# Designing an antibody Fv against a DUF1127 domain-containing protein

Target, a DUF1127 domain-containing protein from Paracoccaceae: MSKQIALTAPMAHEPALLRTLVDRFSARRARNKVYRETLAELRALSDRDLRDLGMSRASIHSVAWEAAAGAR

Starting Fv, with heavy (HC) and light (LC) chains each numbered sequentially: VH: EVKLEESGGGLVQPGGSMKLSCVASGFTFNKMLVNWVRQSPEKGLDWVAEILIFSYGSVTHYAESVKGRFTISRDDSKNSVYLQMNNLRPEDTGIYYCTPKYRNGEYWGQGTLVTVSA VL: DVVMTQTPLSLPVSLGDQASISCRSSQSLLDSDGENNLHWFLQKPGQSPKLLIYKASNRYSGVPERFSGSGSGTDFTLKISRVEAEDLGVYFCSQKSFNSTTFGGGTKLEIK

Folding the sequences together gives this model.
């Protein structure tokens, strides 16, 4: 099980595993911020403004989620 | 004064790569739908890709003919939109325009020529 | 895909003539606000396309009154009441819907 060394070898090389976990957490936080901020921007637009951008009020959560996924 | 400038075009062989730039002055791309549109004698005007730009994120869409090969992106620090083109084909030859749209306005730069030829 | 069909492909005129260009779409361009997402552009020789008419019938800033757009749904017309030399070039219609933009094939307005 040398391939499962990630579970045991990281115990011996704790800084590398911790960095990986911190990076994943930070990435999730950044995406969540993009989602919230984009959704706020979309909510401030009128229904007409949204249509001029090619979307509807019904789709703004999906669009904000899509924007968050693209922020990586 | 509003101005757009596309750059990065040139001659490239089939299978090659190229990156186009669109730089704006007098405005920022926030809350705009920015398109790349290309023009050739054979196909006329042909939509390529779009990016919808928000303060922290963006949404992108691509024509079927370029999906998987082209990537549209932004760099706010340079007030720029880019089009990365990979695995280029002769059919991709044309003048490429960056066309930001805002409400009832649509701006077009002067274009940058991309020639894909052996 | 929304297919845009323009006719004619070439329109020879004399200065002072009326000109009429047709654009048809494979799907209705009428939105829920009752506006048509159909736009007209002019590309003069050696220049980029420039917006003339937005939402089927609205003249863009600086566009002379001799240009008028009409139509709704799937059939649209651009008219030039008295053609001037500066009007020569290629005219395009376009549509924009959610994640879709398509263009007509163009109409070259040229002197007989």
């Amino acid at each position: 099980m040398s391939k499962q060394i990630a579970l045991t070898a990281p115990m011996a090389h704790e800084p590398a595993l911790l960095r990986t976990l911190v990076d994943r957490f930070s990435a999730r936080r950044a995406r969540n911020k993009v989602y919230r901020e984009t959704l706020a921007e979309l909510r401030a637009l009128s229904d007409r403004d949204l249509r001029d951008l090619g979307m509807s009020r019904a789709s703004i959560h999906s669009v904000a989620w899509e924007a968050a996924a693209g922020a990586r | 004064e509003v101005k757009l400038e596309e750059s990065g075009g040139g001659l490239v062989q089939p299978g090659g790569s190229m990156k186009l730039s669109c730089v704006a002055s007098g405005f920022t791309f926030n809350k705009m739908l920015v398109n790349w549109v290309r023009q050739s004698p054979e196909k006329g005007l042909d939509w390529v890709a779009e990016i919808l730009i928000f303060s922290y994120g963006s949404v992108t869409h691509y024509a079927e003919s370029v999906k998987g090969r082209f990537t549209i992106s932004r760099d706010d620090s340079k007030n720029s939109v880019y089009l990365q083109m990979n695995n280029l084909r002769p059919e991709d030859t044309g003048i490429y325009y960056c066309t930001p749209k805002y409400r009832n306005g649509e701006y077009w730069g002067q274009g940058t020529l991309v020639t894909v030829s052996a | 895909d929304v297919v845009m069909t323009q006719t004619p492909l070439s329109l020879p005129v004399s200065l002072g003539d009326q000109a009429s260009i047709s654009c048809r779409s494979s799907q209705s361009l009428l939105d829920s606000d009752g506006e048509n997402n159909l736009h007209w552009f002019l590309q003069k020789p050696g220049q980029s396309p420039k917006l003339l008419i937005y939402k089927a019938s609205n003249r863009y800033s600086g566009v002379p009154e001799r240009f008028s757009g009409s139509g709704s749904g799937t059939d649209f017309t651009l008219k030039i009441s008295r053609v001037e030399a500066e009007d020569l070039g290629v005219y395009f219609c376009s549509q924009k819907s959610f994640n879709s933009t398509t263009f007509g094939g163009g109409t070259k307005l040229e002197i007989k």

Every structure and binding effect here is a computer prediction, not a measurement.

## Round 1

HC Leu52 rests on target Leu53, HC Arg103 and LC Asp33 form salt bridges with target Asp49 and Arg51 respectively, and LC Lys96 has no steady contact. Do HC Leu52Ala and Arg103Val with LC Asp33Leu and Lys96Leu improve on the starting design?

Result: No, predicted binding declines sharply. No reliable pose emerges. Removing hydrophobic bulk and charge pairs together may cost too much.

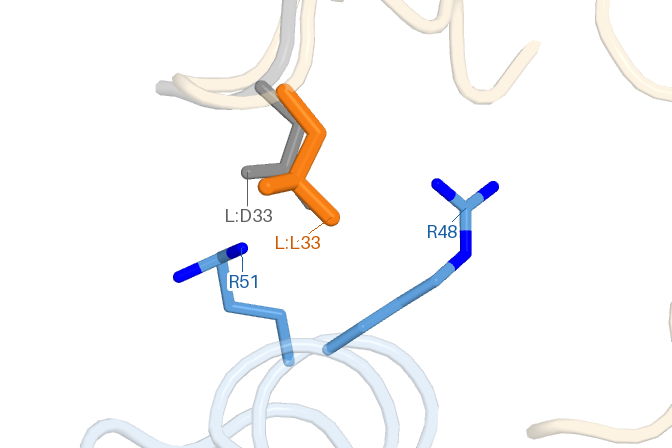
LC Asp33Leu, overlaid on the earlier pose near target Arg48 and Arg51, with the old side chain gray, the new one orange and target residues blue. In every panel, a dashed line is a polar contact in that particular model; the description keeps to bonds found in a majority of the models.

## Round 2

LC Phe98, in CDR-L3, lies against target Gly54 and Met55, while LC Ser32 has no steady partner. Which way does binding move with LC Ser32Pro and Phe98Tyr?

Result: Upward, in the prediction, and both edits are kept. LC Tyr98 retains the packing, extends it to target Val63 and Glu66, and hydrogen-bonds to Glu66. LC Pro32 makes no steady contact, so the added hydroxyl is the likelier cause.

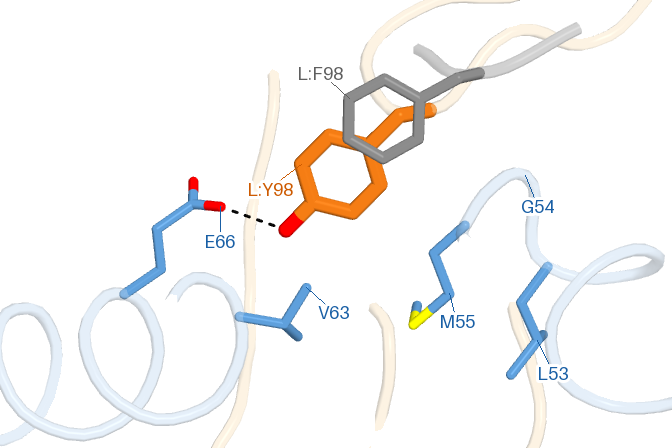
LC Phe98Tyr with target Gly54, Met55, Val63 and Glu66.

## Round 3

HC Phe54, in CDR-H2, packs against target Thr38, Glu41 and Leu42; HC Ser58 grazes target Ala67; and LC Tyr98 holds its new contacts. Which binds more strongly, the best design so far or a variant with HC Phe54Tyr, HC Ser58Asp and LC Tyr98Thr?

Result: The best design so far, by a wide predicted margin. The variant has no dependable pose. Threonine cannot match the ring's reach, and a hydroxyl at HC 54 may suit its partly hydrophobic surroundings poorly.

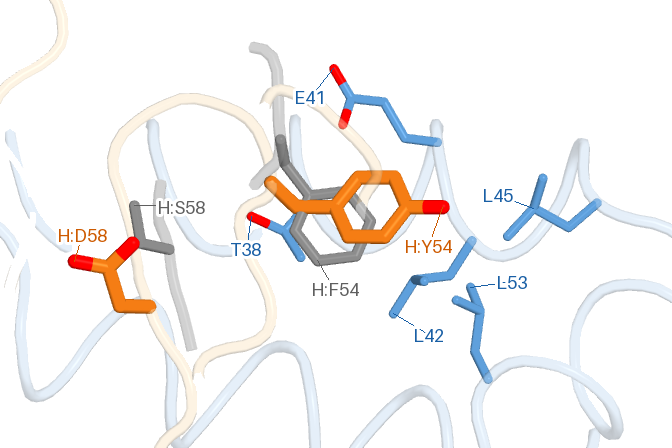
HC Phe54Tyr and Ser58Asp with target Thr38, Glu41, Leu42 and Leu53.

## Round 4

HC Ser55 hydrogen-bonds to target Glu41 through backbone and side chain. HC Gly57 brushes target Val34 and Thr38, and HC Lys101 brushes target Asp52. Would a variant with HC Ser55Thr, Gly57Ala and Lys101Arg be preferred?

Result: Yes, it is predicted to bind better, and all three edits carry forward. HC Thr55 preserves the hydrogen bonds, HC Ala57 also brushes target Ala67, and HC Arg101 hydrogen-bonds to the backbone of target Asp52. HC Leu33 replaces HC Leu52 against target Leu53. No single edit can be credited.

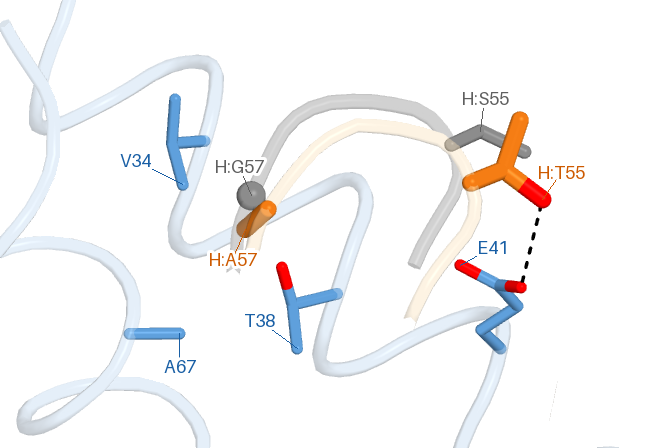
HC Ser55Thr and Gly57Ala with target Val34, Thr38, Glu41 and Ala67.

## Round 5

HC Phe54 sits on target Thr38 and Leu42, HC Thr55 bonds to target Glu41, LC Glu35 pairs with target Arg51, and LC Ser97 skims target Gly54. Do HC Phe54Ile and Thr55Phe with LC Glu35Arg and Ser97Asp improve binding?

Result: No, computed binding falls steeply. HC Ile54 still packs, but HC Phe55 merely leans on target Glu41, losing the hydrogen bonds. LC Arg35 pairs with target Asp52 but approaches the like-charged Arg48. Lost bonds and repulsion plausibly both contribute.

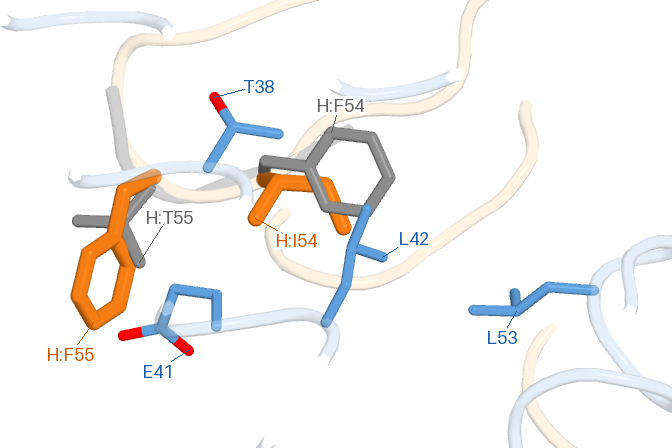
HC Phe54Ile and Thr55Phe with target Thr38, Glu41 and Leu42.

## Round 6

In CDR-H3, HC Arg101 bonds to the backbone of target Asp52, and HC Arg103 pairs with target Asp49. In CDR-L1, LC Asp33 and Glu35 both pair with target Arg51. Where does binding go with HC Arg101Asn and Arg103His plus LC Asp33Gly and Glu35Leu?

Result: Nowhere; the prediction stays about flat, and the edits are dropped. Those polar links vanish, while LC Leu35 packs against target Arg51 and HC Leu52 returns to target Leu53. The charge pairs appear dispensable, perhaps because water competes for them.

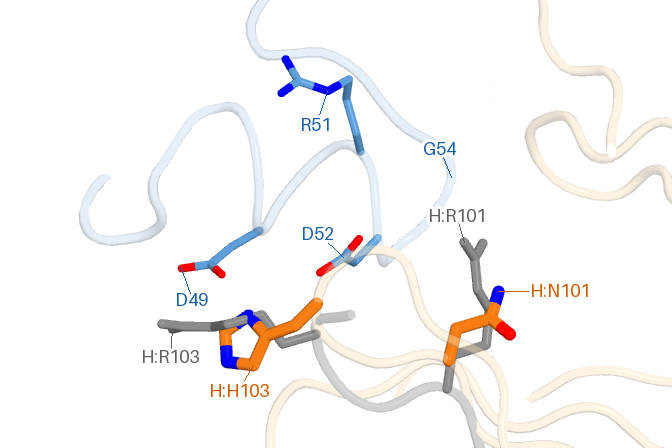
HC Arg103His and Arg101Asn with target Asp49, Arg51 and Asp52.

## Round 7

HC Met32, in CDR-H1, grazes target Leu53, and HC Glu106 has no steady contact. How does a variant with HC Met32Thr and Glu106Ser rank against the best design so far?

Result: They look equivalent in the prediction, so nothing is kept. Contacts at both positions are unchanged, suggesting these side chains contribute little.

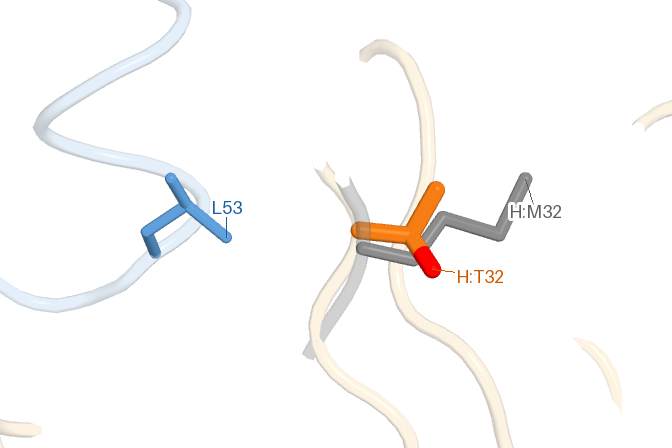
HC Met32Thr with target Leu53.

## Round 8

HC Met32 only brushes target Leu53. LC Tyr98 packs against target Gly54, Met55, Val63 and Glu66, and hydrogen-bonds to Glu66 and the Gly54 backbone. Would HC Met32Leu with LC Tyr98Glu be preferred?

Result: No, the best design so far is predicted to bind far better. HC Leu32 still brushes target Leu53, but LC Glu98 retains just a slight touch on target Gly54. Trading the ring for an acid near hydrophobic residues and target Glu66 is the likely problem.

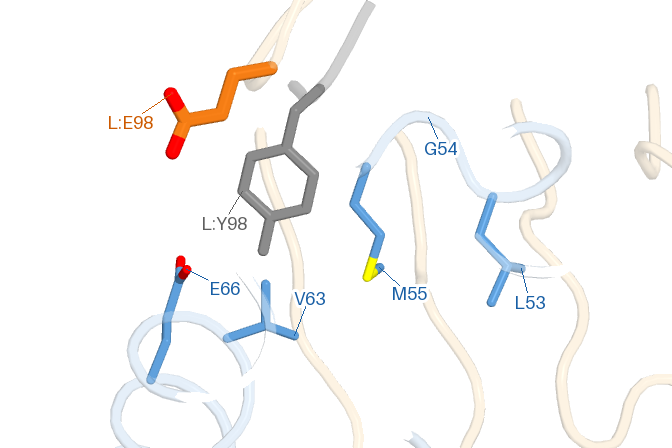
LC Tyr98Glu with target Gly54, Met55, Val63 and Glu66.

## Round 9

HC Phe54 packs against target Thr38 and Leu42, and HC Tyr56 against target Glu37. HC Met32 and LC Asp31 graze target Leu53 and Arg51 respectively. Does binding improve with HC Met32Tyr, Phe54Tyr and Tyr56Trp plus LC Asp31Ser?

Result: No, predicted binding drops greatly, leaving no trustworthy pose. Larger aromatics may crowd the interface. HC Phe54Tyr has now accompanied a lost pose twice, though never alone.

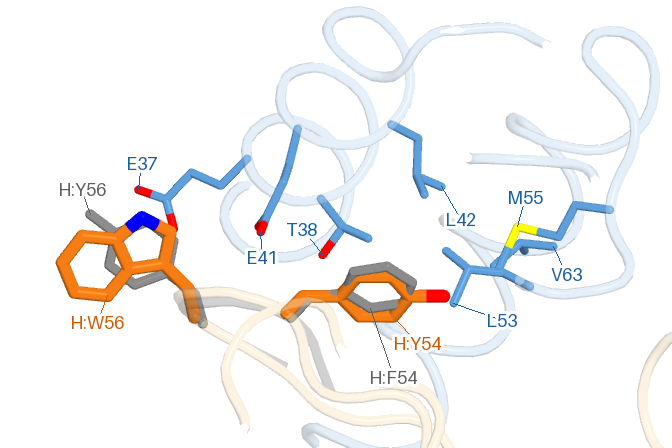
HC Phe54Tyr and Tyr56Trp with target Glu37, Thr38, Glu41 and Leu42.

## Round 10

HC Phe54 and Tyr56 still lie along the target helix bearing Glu37, Thr38 and Leu42. HC Tyr102 and LC Lys96 lack steady contacts. Which way does binding move with HC Phe54Leu, Tyr56Thr and Tyr102Gly plus LC Lys96Phe?

Result: Upward, as modelled, and all four edits are kept. HC Leu54 packs against target Glu41 and Leu42, while the other new residues touch only lightly. HC Leu52 now meets target Leu53 and Met55, and LC Ser97 meets target Gly54. Smaller heavy-chain side chains may let the surfaces settle together.

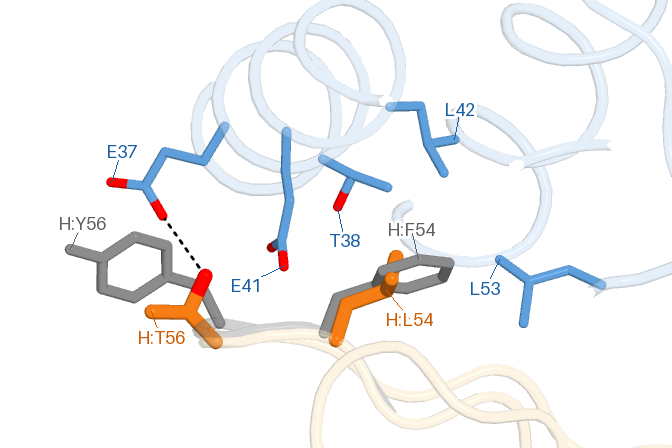
HC Phe54Leu and Tyr56Thr with target Glu37, Thr38, Glu41 and Leu42.

## Round 11

HC Arg101 now only skims target Asp52 and Leu53, and LC Asp31 skims target Arg51. LC Tyr98 bonds to target Gly54 and Glu66 and covers Met55 and Val63. Which is stronger, the best design so far or a variant with HC Arg101Ala, LC Asp31Ser and LC Tyr98Asn?

Result: The best design so far is predicted to bind more strongly. LC Asn98 keeps the backbone bond to target Gly54 but loses Met55, Val63 and Glu66. That probably matters most, since the other edits alter only faint contacts.

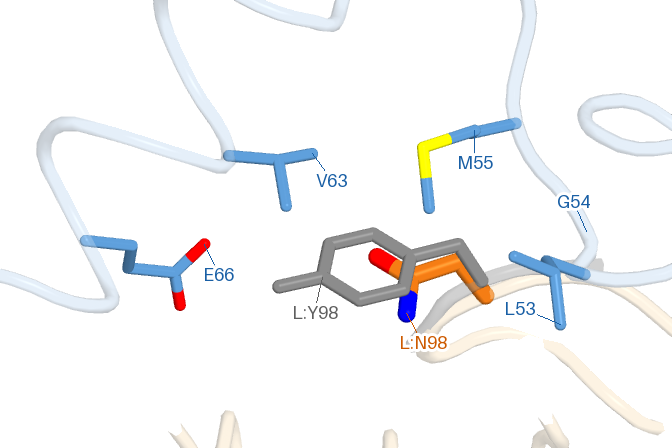
LC Tyr98Asn with target Gly54, Met55, Val63 and Glu66.

## Round 12

HC Arg101 again starts from light contact with target Asp52 and Leu53, and LC Tyr98 from its span between target Gly54 and Glu66. Would HC Arg101Ser with LC Tyr98Ser be preferred?

Result: No, the best design so far has better computed binding. LC Ser98 keeps only the backbone bond, and salt bridges gained by LC Asp31 and Glu35 do not compensate. A hydroxyl apparently needs the ring to carry it to target Glu66.

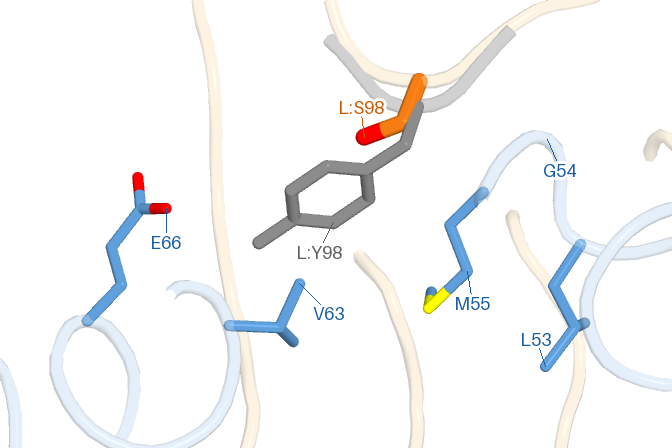
LC Tyr98Ser with target Gly54, Met55, Val63 and Glu66.

## Round 13

HC Leu52 packs against target Leu53 and Met55, and LC Ser97 against target Gly54. HC Asn30 grazes target Glu41, and HC Arg101 grazes target Asp52 and Leu53. Do HC Asn30Tyr, Leu52Glu and Arg101Lys with LC Ser97Val improve binding?

Result: No, predicted binding is far weaker, with no convincing pose. Placing a charge at HC 52 against hydrophobic side chains is a plausible cause, though the other edits may contribute.

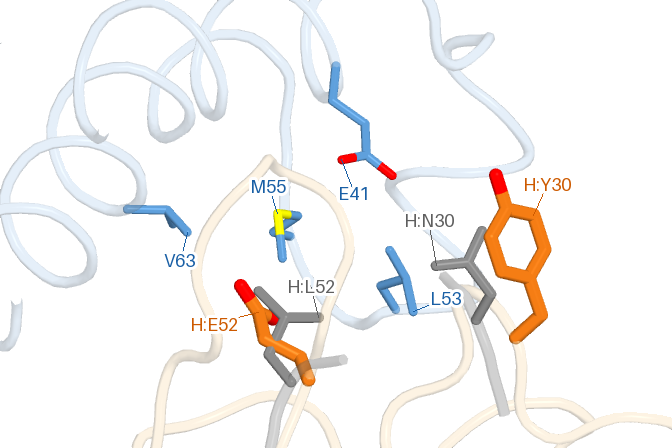
HC Leu52Glu and Asn30Tyr, overlaid on the earlier pose near target Glu41, Leu53 and Met55.

## Round 14

HC Lys31 lies against target Glu41 and Leu45, and LC Pro32 against target Arg51. Where does binding go with HC Lys31Asn and LC Pro32Glu?

Result: It is predicted to stay about level, and neither edit is kept. HC Asn31 hydrogen-bonds to target Glu41, and HC Thr56 to target Thr38, while LC Glu32 only brushes target Ser56. New bonds may offset lost packing.

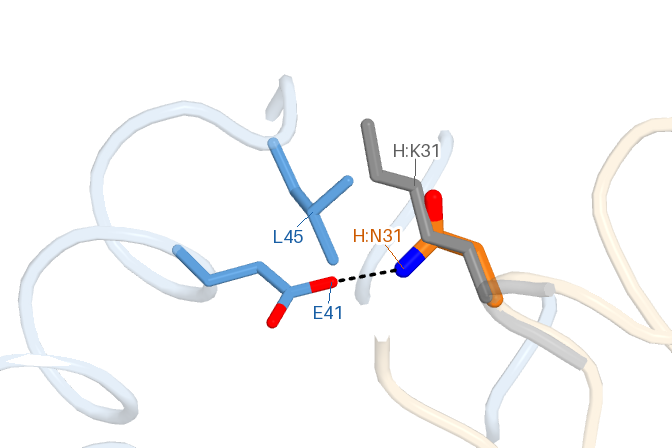
HC Lys31Asn with target Glu41 and Leu45.

## Round 15

LC Asp33 forms a salt bridge with target Arg51, which LC Asp31 lightly touches. How does a variant with LC Asp31Ser and Asp33Ser rank against the best design so far?

Result: Neither is clearly stronger in the prediction, so the aspartates stay. Only a faint touch from LC Ser33 remains, again suggesting this salt bridge is optional.

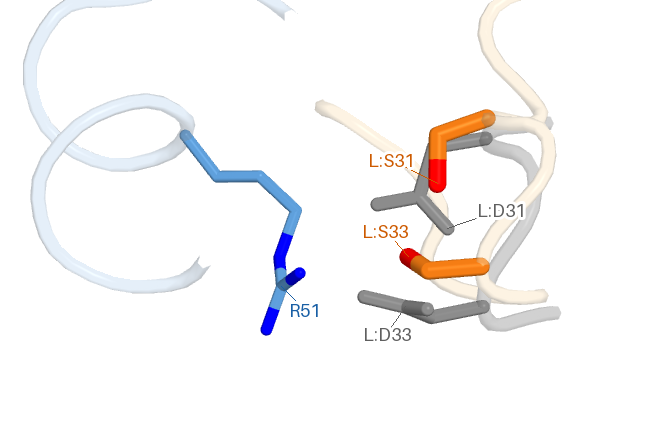
LC Asp33Ser and Asp31Ser with target Arg51.

## Round 16

HC Asn104, in CDR-H3, has no steady contact, and LC Pro32 rests on target Arg51. Would HC Asn104Gly with LC Pro32Ser be preferred?

Result: No; predicted binding is comparable, and both edits are dropped. HC Gly104 gains a backbone hydrogen bond to target Asp52, and HC Lys31 a salt bridge to target Glu41, but packing at LC 32 and 97 disappears. These changes may cancel.

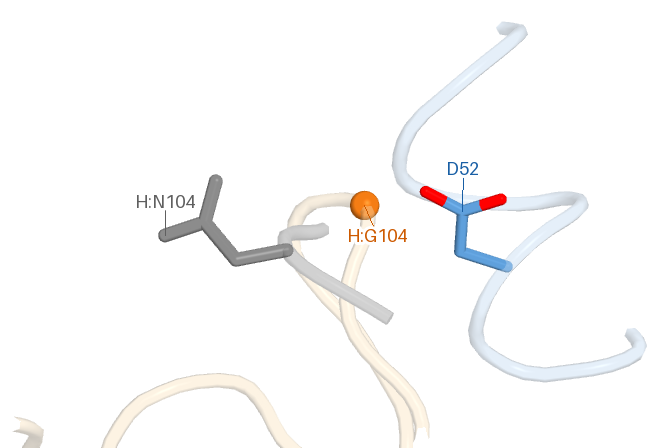
HC Asn104Gly with target Asp52.

## Round 17

HC Leu54 packs against target Glu41 and Leu42. HC Asn30 brushes target Glu41, HC Arg101 brushes target Asp52 and Leu53, and LC Asp31 brushes target Arg51. Do HC Asn30Ala, Leu54Arg and Arg101Gln with LC Asp31Leu improve binding?

Result: No, modelled binding declines heavily. HC Arg54 merely grazes target Leu45 and Leu53, and HC Lys31 stops packing against target Glu41. LC Leu31 gains packing with target Arg51, but losing the hydrophobic fit at HC 54 probably outweighs it.

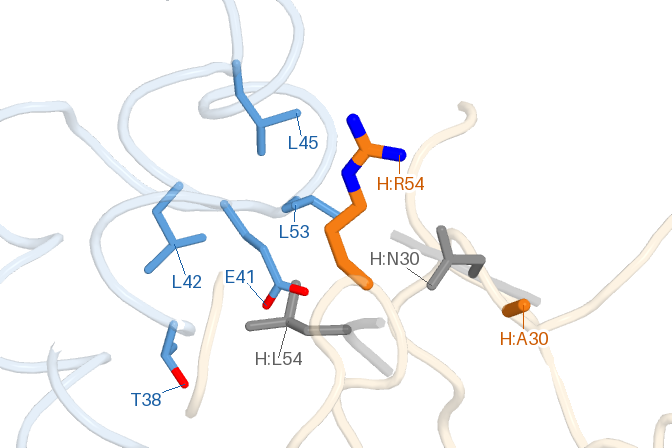
HC Leu54Arg and Asn30Ala with target Glu41, Leu42, Leu45 and Leu53.

## The final design

The best design overall comes from round 10 and is predicted to bind far better than the start, with a confidently modelled interface. It carries HC Phe54Leu, Ser55Thr, Tyr56Thr, Gly57Ala, Lys101Arg and Tyr102Gly, with LC Ser32Pro, Lys96Phe and Phe98Tyr.

Final sequence: VH: EVKLEESGGGLVQPGGSMKLSCVASGFTFNKMLVNWVRQSPEKGLDWVAEILILTTASVTHYAESVKGRFTISRDDSKNSVYLQMNNLRPEDTGIYYCTPRGRNGEYWGQGTLVTVSA VL: DVVMTQTPLSLPVSLGDQASISCRSSQSLLDPDGENNLHWFLQKPGQSPKLLIYKASNRYSGVPERFSGSGSGTDFTLKISRVEAEDLGVYFCSQFSYNSTTFGGGTKLEIK

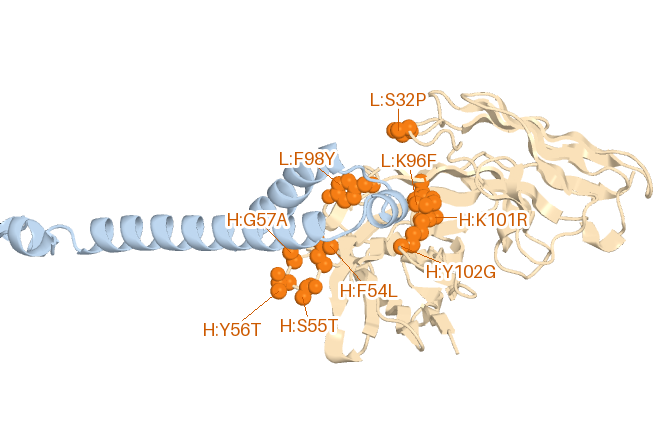
The final complex, with the target pale blue, the binder pale orange and side chains that differ from the start as orange spheres.

## What this target wants

The predictions favor an interface carried by CDR-H2 and CDR-L3, although edits always came in groups, so each preference is an inference. LC 98 suits tyrosine, whose ring covers target Met55 and Val63 while its hydroxyl reaches Glu66. Leucine at HC 52 meets target Leu53 and Met55, leucine at HC 54 meets target Leu42, and threonine or serine at HC 55 hydrogen-bonds to target Glu41. HC Val59 and framework HC His61 add contacts around target Glu66.

Salt bridges to target Asp49 and Arg51 look expendable. The predictions disfavor small or acidic residues at LC 98, shrinking or charging HC 52, tyrosine or arginine at HC 54, and probably a bulky nonpolar residue at HC 55 or a positive charge near target Arg48.